The target is a hemerythrin-like domain-containing protein from Colwellia. Its site is a helical surface with nonpolar patches set among charged and polar side chains. All structures and binding effects described here were computed, not measured.

Target sequence: MKQANSDVINEFGIKNLDEDHQAIFHYIEQLQDLVNEPKNQAYAVGILERLLSFFLAHVINEEQQLQQYLPTNIVDEHILLHQSELVLLDKSIKSLKVKLTANNIQTIADQLNQEFKNHIYRYDRNIIQKLIKVKRAKL

Starting binder sequence: RRRFLRRLRRILREYRDGDDDDDDERAEYIEFLIELFSSILEAYDNGYFNYPYDPNDPNNPYYFNPDEDFPDKLERKLIRYLRRRARARRR

Folding the sequences together gives this model.
């Protein structure tokens, strides 16, 4: 099962998407670290703006790469997830601009962590498993 | 940057002028993406991507050094994406 995932990632050339997913959690970790660093809490908005920018580019790349191999309805379902994640990021940035506190940073970091864990879960179940099926059908 | 937004809004208008109905949700999403990009450009211009430089602590983990062409690179990706979706719709 893990070997089948690795084979699919290599065959369809989507290793960059996995790397993007890891980078998303790196940004969230940076945000979480600010909760106990009052002098650096001023950086929270900048970290989220970078995450939003990174994720927008990720969304664009992911759709374009996956549409080469997957039916439009499968990719469109994943796009709806992206839409909700982009909305959450936008709202989180606006919230921090109004209320820059350790408690708000922690709440936002927890919400983003939960949302992007769900993204990875959905990606593994709905995208990777479908690509395994596509690979098998080509044989 | 204002030219970038005009290009994006022209593409959105072309998308809406394509026939019919099922596209209101997609047009709303595309408009949202354009608004997000506009807010990213504003944040960039207002220094939100700049972290304080501290010559006494060069290992500041919050230091951000964006790609040299970051705003232009993201814009090109978004324009290409929107044009692709507009073409797929016309089929």
């Amino acid at each position: 099962m893990k070997q089948a995932n690795s084979d699919v990632i290599n065959e369809f050339g989507i290793k960059n998407l996995d790397e993007d997913h890891q980078a998303i959690f790196h940004y969230i970790e940076q945000l979480q670290d600010l909760v106990n660093e009052p002098k650096n809490q001023a950086y929270a908005v900048g970290i989220l703006e970078r995450l939003l920018s990174f994720f927008l580019a990720h969304v664009i790349n992911e759709e374009q790469q996956l549409q080469q191999y997957l039916p439009t309805n499968i990719v469109d379902e994943h796009i709806l997830l992206h839409q909700s994640e982009l909305v959450l990021l936008d709202k989180s940035i606006k919230s921090l601009k109004v209320k820059l506190t350790a408690n708000n940073i922690q709440t936002i970091a927890d919400q983003l962590n939960q949302e992007f864990k769900n993204h990875i879960y959905r990606y593994d179940r709905n995208i990777i498993q479908k690509l395994i099926k596509v690979k098998r059908a080509k044989l | 940057r204002r030219r970038f937004l005009r290009r994006l809004r022209r593409i959105l208008r072309e998308y809406r002028d394509g026939d019919d109905d099922d596209d209101d949700e997609r047009a709303e999403y595309i408009e949202f993406l354009i608004e997000l990009f506009s807010s990213i450009l504003e944040a960039y211009d207002n220094g939100y991507f700049n972290y304080p430089y501290d010559p006494n602590d060069p290992n500041n983990p919050y230091y951000f050094n964006p790609d040299e062409d970051f705003p232009d690179k993201l814009e090109r990706k978004l324009i290409r994406y929107l044009r692709r979706r507009a073409r797929a719709r016309r089929r």

The 91-residue minibinder met the target through its second helix, its third helix and the loop between them. Each variant was made from the current lead, initially the starting design, and compared with it.

## Variant 1

F32A+F64I+F70Y had a strongly negative predicted effect. No reliable pose emerged. Binder F32 had rested on target L86 and V87, F64 on target R50, and F70 on target S53. Alanine would leave the first patch largely uncovered, although no change was isolated.

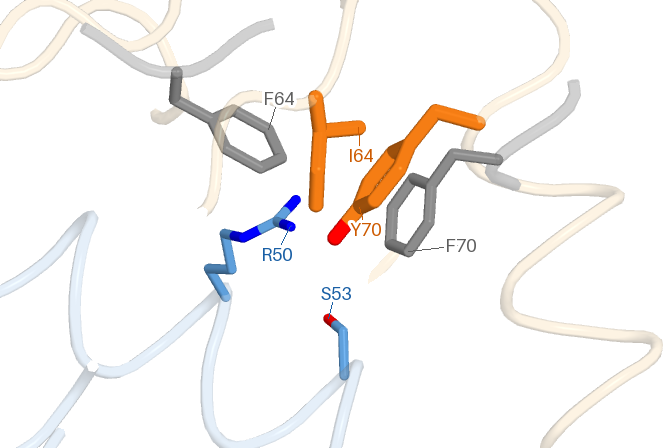
F64I and F70Y are overlaid on the earlier pose near target R50 and S53, with old side chains gray, new ones orange and target residues blue. Dashes in these pictures mark polar contacts in a single prediction; the discussion ignores those that don't recur across predictions.

## Variant 2

Y48R+P55I outperformed the starting design in silico and became the current lead. Binder loop residue Y48 had lain against target V45 and K97. Arginine instead formed a salt bridge with target E49, which plausibly outweighed its proximity to the positive K97 and the loss of a bridge between binder R26 and target D76. Binder position 55 made no lasting contact before or after.

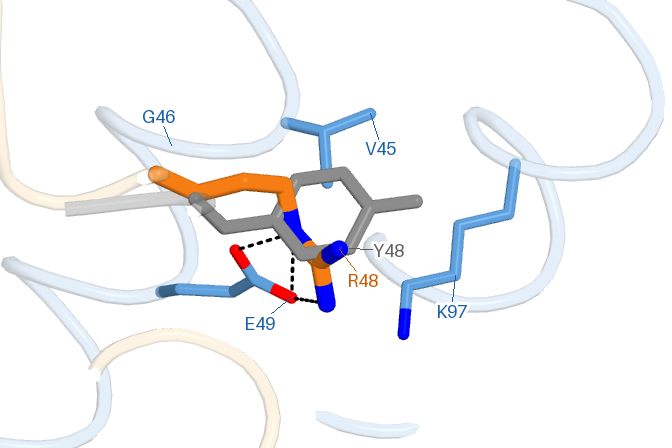
Y48R is shown with target V45, E49 and K97.

## Variant 3

Y29H+F37Y+Y51L underperformed by a wide margin in silico. In the binder's second helix, H29 added hydrogen bonds to target E63 and Q83, while Y37 only grazed target L56. Binder loop residue 51 moved from target Y43 and G46 to I47 and R50. Losing its aromatic contact with Y43 may have contributed.

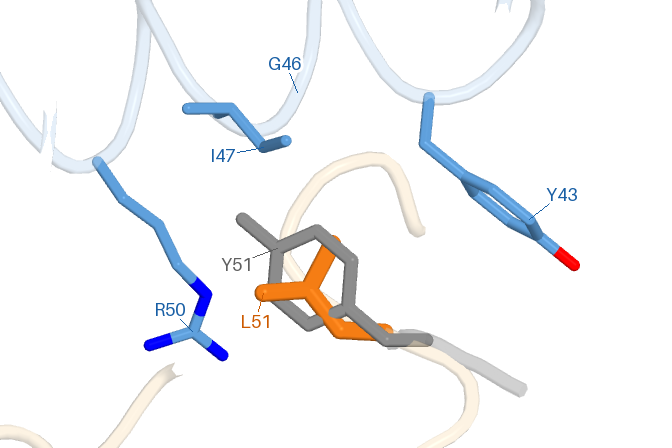
Y51L is shown with target Y43, G46, I47 and R50.

## Variant 4

For A43N+R48Q+F49Q, the predicted effect was strongly negative. The complex could not be modelled confidently. All three binder residues had contacted target E49, and F49 had also covered target R50 and S53. Neutral amides could supply neither the salt bridge nor the same nonpolar surface, a likely cost.

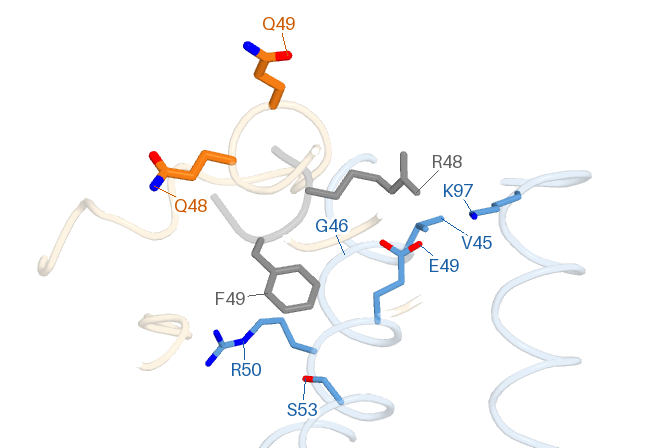
F49Q and R48Q are overlaid on the earlier pose near target E49, R50 and S53.

## Variant 5

F32Q+L36K+P52Y greatly underperformed in silico, yielding no dependable pose. Binder F32 and L36, a helical turn apart, had together covered target L52, L86, V87 and D90, while binder P52 had touched target Y43. Polar replacements probably suited the leucine and valine patch poorly, despite the nearby aspartate.

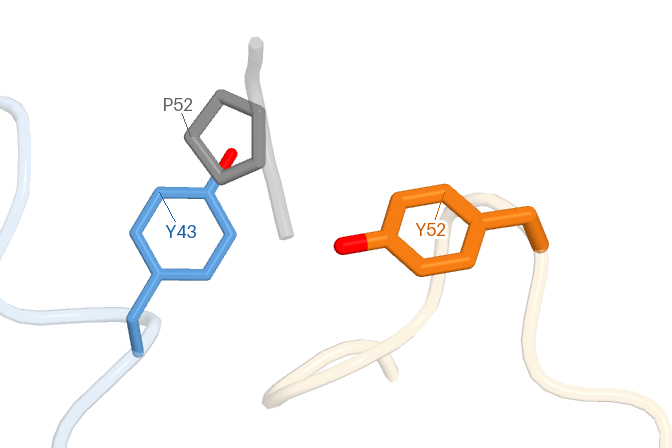
P52Y is overlaid on the earlier pose beside target Y43.

## Variant 6

The predicted effect of Y29H+Y62H was strongly negative. Binder H29 again hydrogen-bonded to target E63 and Q83. In the binder loop, Y62 had contacted target H26 and hydrogen-bonded to target E29, whereas H62 found no stable partner. That loss may have mattered in this background.

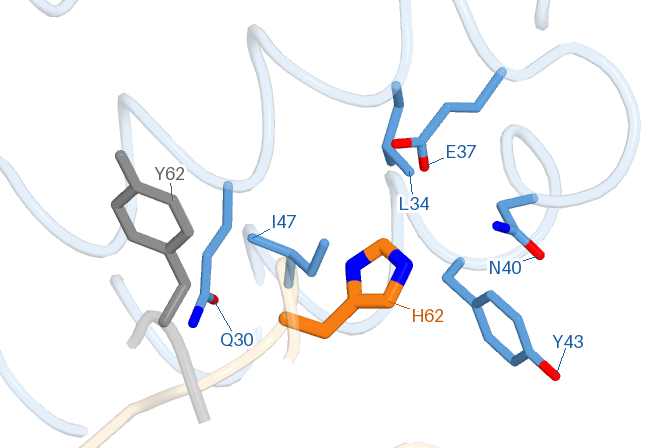
Y62H is shown near target Q30, L34 and E37, with the old binder overlaid on the new pose.

## Variant 7

With F32I+E42T, the design underperformed severely in silico. Its placement was uncertain. Isoleucine kept binder position 32 nonpolar but lacked the ring that had spanned target L86, V87 and D90. Threonine removed binder E42's like-charge pairing with target E49, but also its salt bridge to target K97.

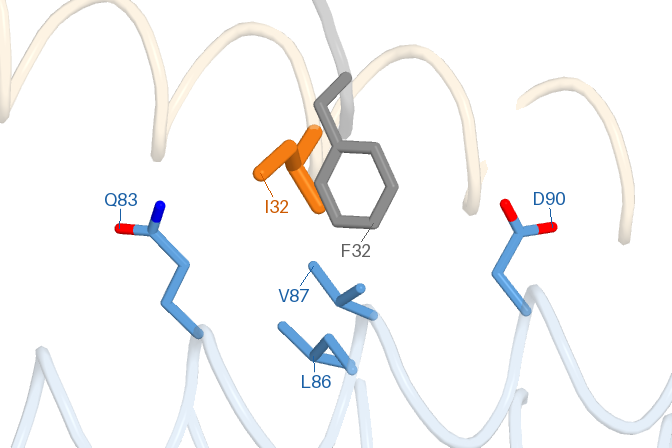
F32I is shown with target L86, V87 and D90.

## Variant 8

S39L+R84Q had a negative predicted effect. Binder position 39 traded a marginal contact with target L52 for one with D90. In the third helix, binder Q84 hydrogen-bonded to target Q64, which arginine had only brushed. These contacts did not explain the decline.

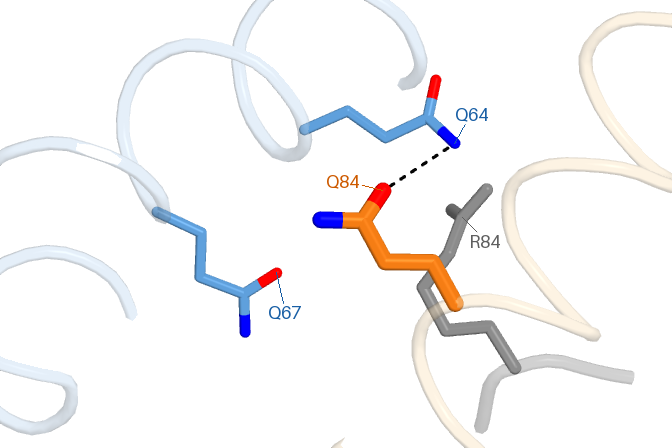
R84Q is shown with target Q64 and Q67.

## Variant 9

Y29L+F32Y+N50Q fell far short of the current lead in silico. No convincing pose was found. Binder Y29 had leaned on target Q83, and binder N50 had lacked a regular partner. Tyrosine at binder position 32 kept the ring but added a hydroxyl, possibly unwelcome beside target L86 and V87.

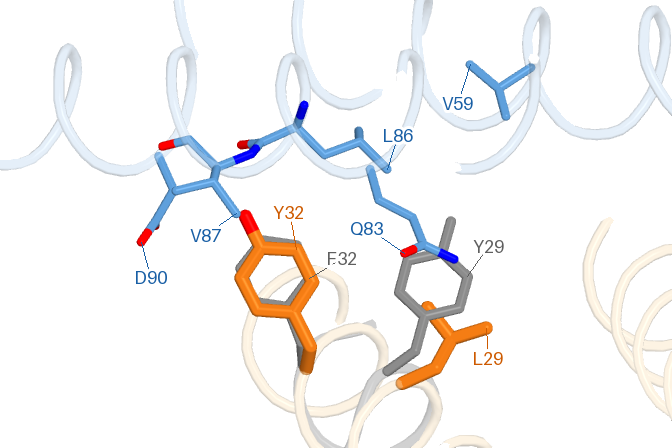
F32Y and Y29L are shown with target Q83, L86, V87 and D90.

## Variant 10

For F32V+I55F, the predicted effect was large and negative. Binder V32 scarcely reached target V87 and lost L86 and D90. Binder F55 gave the loop new contacts with target H26, Y27 and R50, but these apparently could not replace the helix's nonpolar packing.

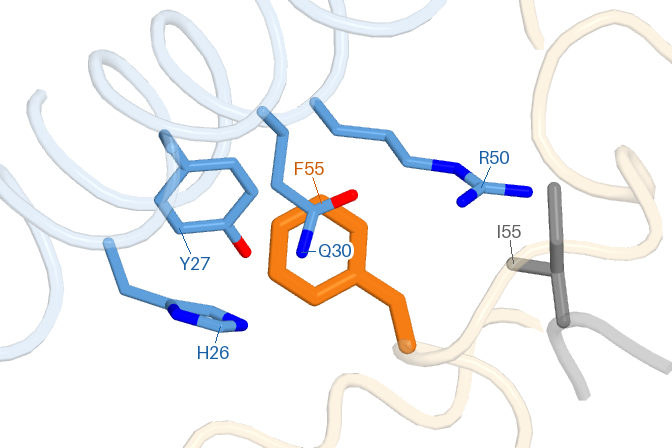
I55F is shown near target H26, Y27 and R50, with the old binder overlaid on the new pose.

## Variant 11

Y29S+N50V+L78I underperformed heavily in silico and gave no trustworthy pose. Serine removed the binder ring that had met target Q83, while isoleucine reshaped the third helix where binder L78 had met target I60. Either could have loosened the fit, as could valine in the loop.

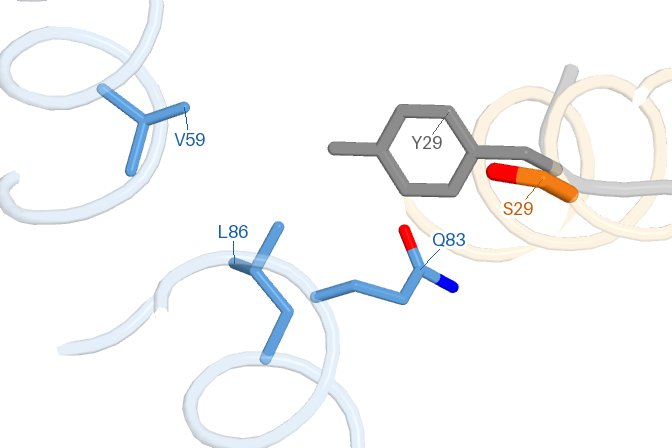
Y29S is shown with target V59, Q83 and L86.

## Variant 12

The predicted effect of Y29H+P66F was roughly neutral, and the current lead was retained. Binder H29 stayed against target Q83 and added a hydrogen bond. Binder F66 reached target R50, where proline had made no consistent contact. Histidine thus appeared tolerable at position 29, unless F66 masked a cost.

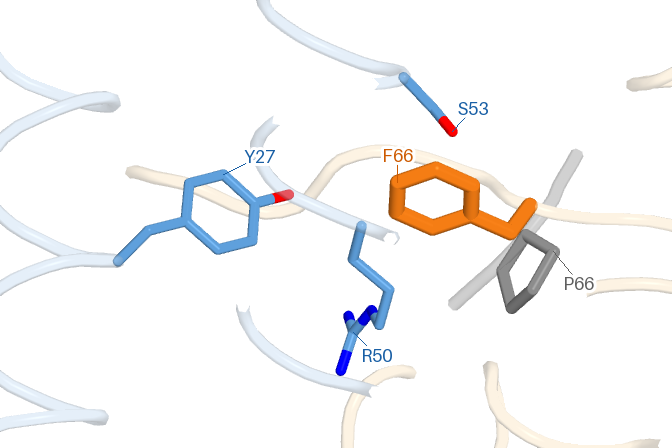
P66F is shown with target Y27, R50 and S53.

## Variant 13

F64Y+F70Y+K77N underperformed in silico. Binder Y64 remained on target R50, and binder Y70 shifted from target S53 to F54. In the third helix, binder N77 still touched target I60 but lost lysine's hydrogen bond to target N61, perhaps because it was too short.

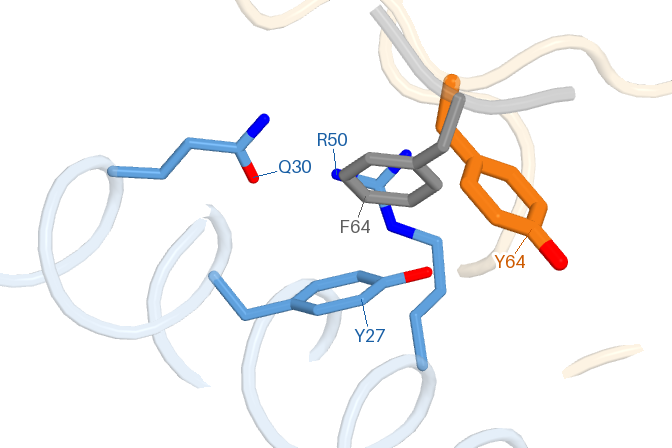
F64Y is shown with target Y27, Q30 and R50.

## Variant 14

I55R+F64D+L74I had a strongly negative predicted effect. Binder D64 replaced ring packing on target R50 with a salt bridge, while binder R55 remained unengaged. Binder I74 kept target S53 and L56 but lost A57. The new charge pair seemingly did not make up for the reduced packing.

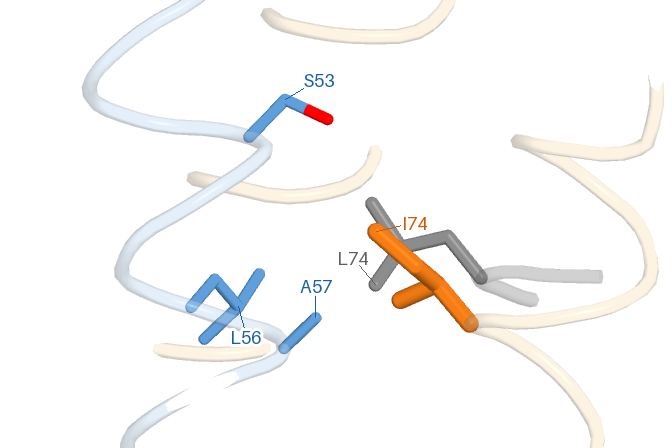
L74I is shown with target S53, L56 and A57.

## Variant 15

In silico, F49L+F64V+L74A underperformed drastically. Its pose was unresolved. All three binder side chains shrank, having previously covered target E49, R50, S53, L56 and A57. Their combined loss of bulk was a plausible cause.

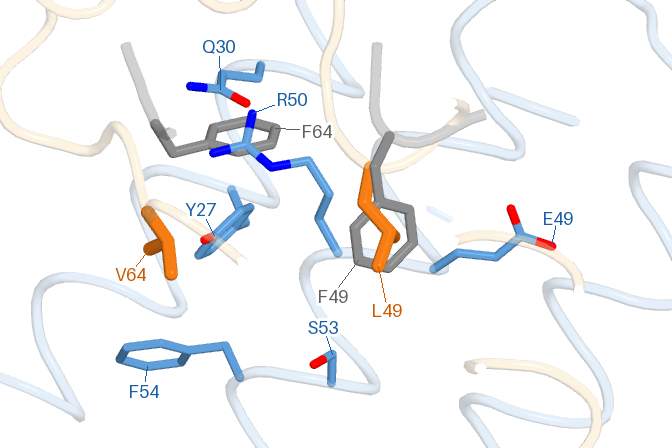
F49L and F64V are shown with target E49, R50 and S53.

## Variant 16

The predicted effect of F49L+Y62H+R85I was positive, and all three changes entered the current lead. Binder L49 kept target E49 and R50 but released S53. Binder H62 settled against target A23 and H26, unlike in variant 6, and binder D54 gained a hydrogen bond to target Q30. In the third helix, binder I85 gave up arginine's salt bridge to target E63. A better-seated loop may explain the gain, but no single change could be credited.

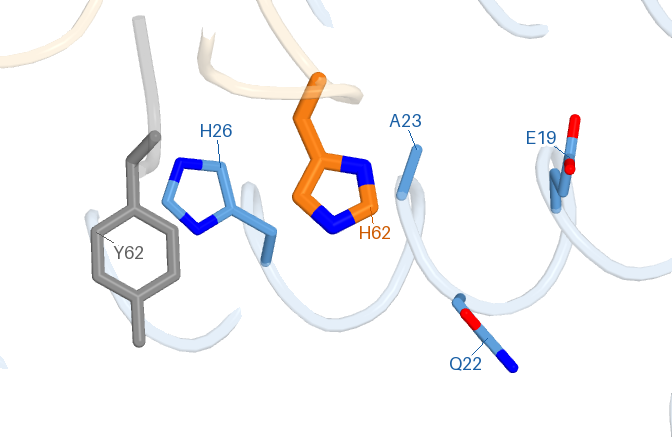
Y62H is shown near target A23 and H26, with the old binder overlaid on the new pose.

## Variant 17

I40A+Y51S+F70L substantially underperformed the new lead in silico. Binder I40 had filled the space against target L52 and S53, and binder Y51 had covered target Y43, I47 and R50. Their smaller replacements made only glancing contacts, probably leaving gaps, while binder position 70 remained marginal. The pose shifted, and binder D54 and F64 lost their target partners.

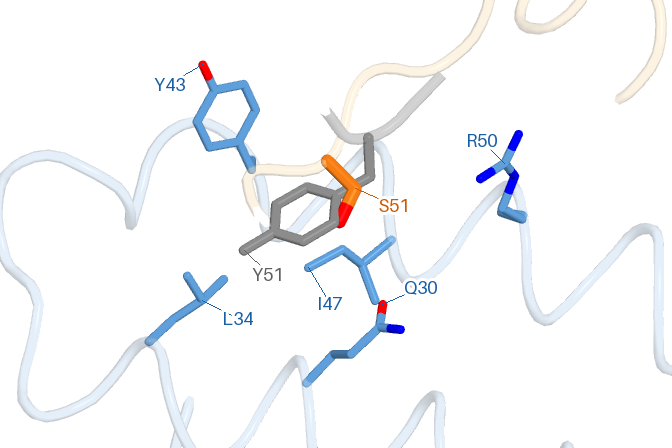
Y51S is shown with target Y43, I47 and R50.

## Final design

The best design was variant 16, carrying Y48R+F49L+P55I+Y62H+R85I. It far outperformed the starting design in silico, and its interface was predicted with confidence.

Final binder sequence: RRRFLRRLRRILREYRDGDDDDDDERAEYIEFLIELFSSILEAYDNGRLNYPYDINDPNNPHYFNPDEDFPDKLERKLIRYLRRIARARRR

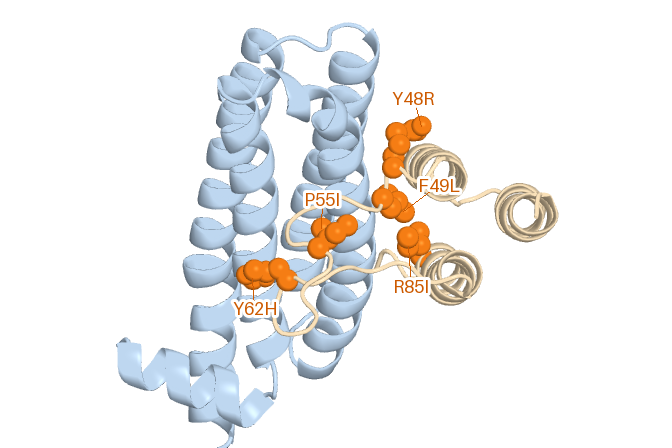
The final complex is shown with the target pale blue, the binder pale orange and side chains differing from the start as orange spheres.

## What the predictions favor

The predictions favored large nonpolar side chains on the binder's second helix: F32 and L36 over the target's L52, L86, V87 and D90 patch, and I40 against target L52 and S53. Every variant replacing F32 fared far worse, though each carried other changes. Tyrosine, or possibly histidine, suited binder position 29 beside target Q83.

In the binder loop, they favored a positive residue at 48 facing target E49, leucine or phenylalanine at 49, and rings at 51 and 64 against target Y43, I47 and R50. Histidine at binder position 62 depended on context. On the third helix, the preferred design kept L74 and used K77 and Y81 to pack against target I60 while hydrogen-bonding to target N61 and E63.

The predictions argued against shrinking the main nonpolar side chains or making them polar. An added hydrogen bond or salt bridge was not enough by itself to predict a gain, particularly when packing was lost alongside it.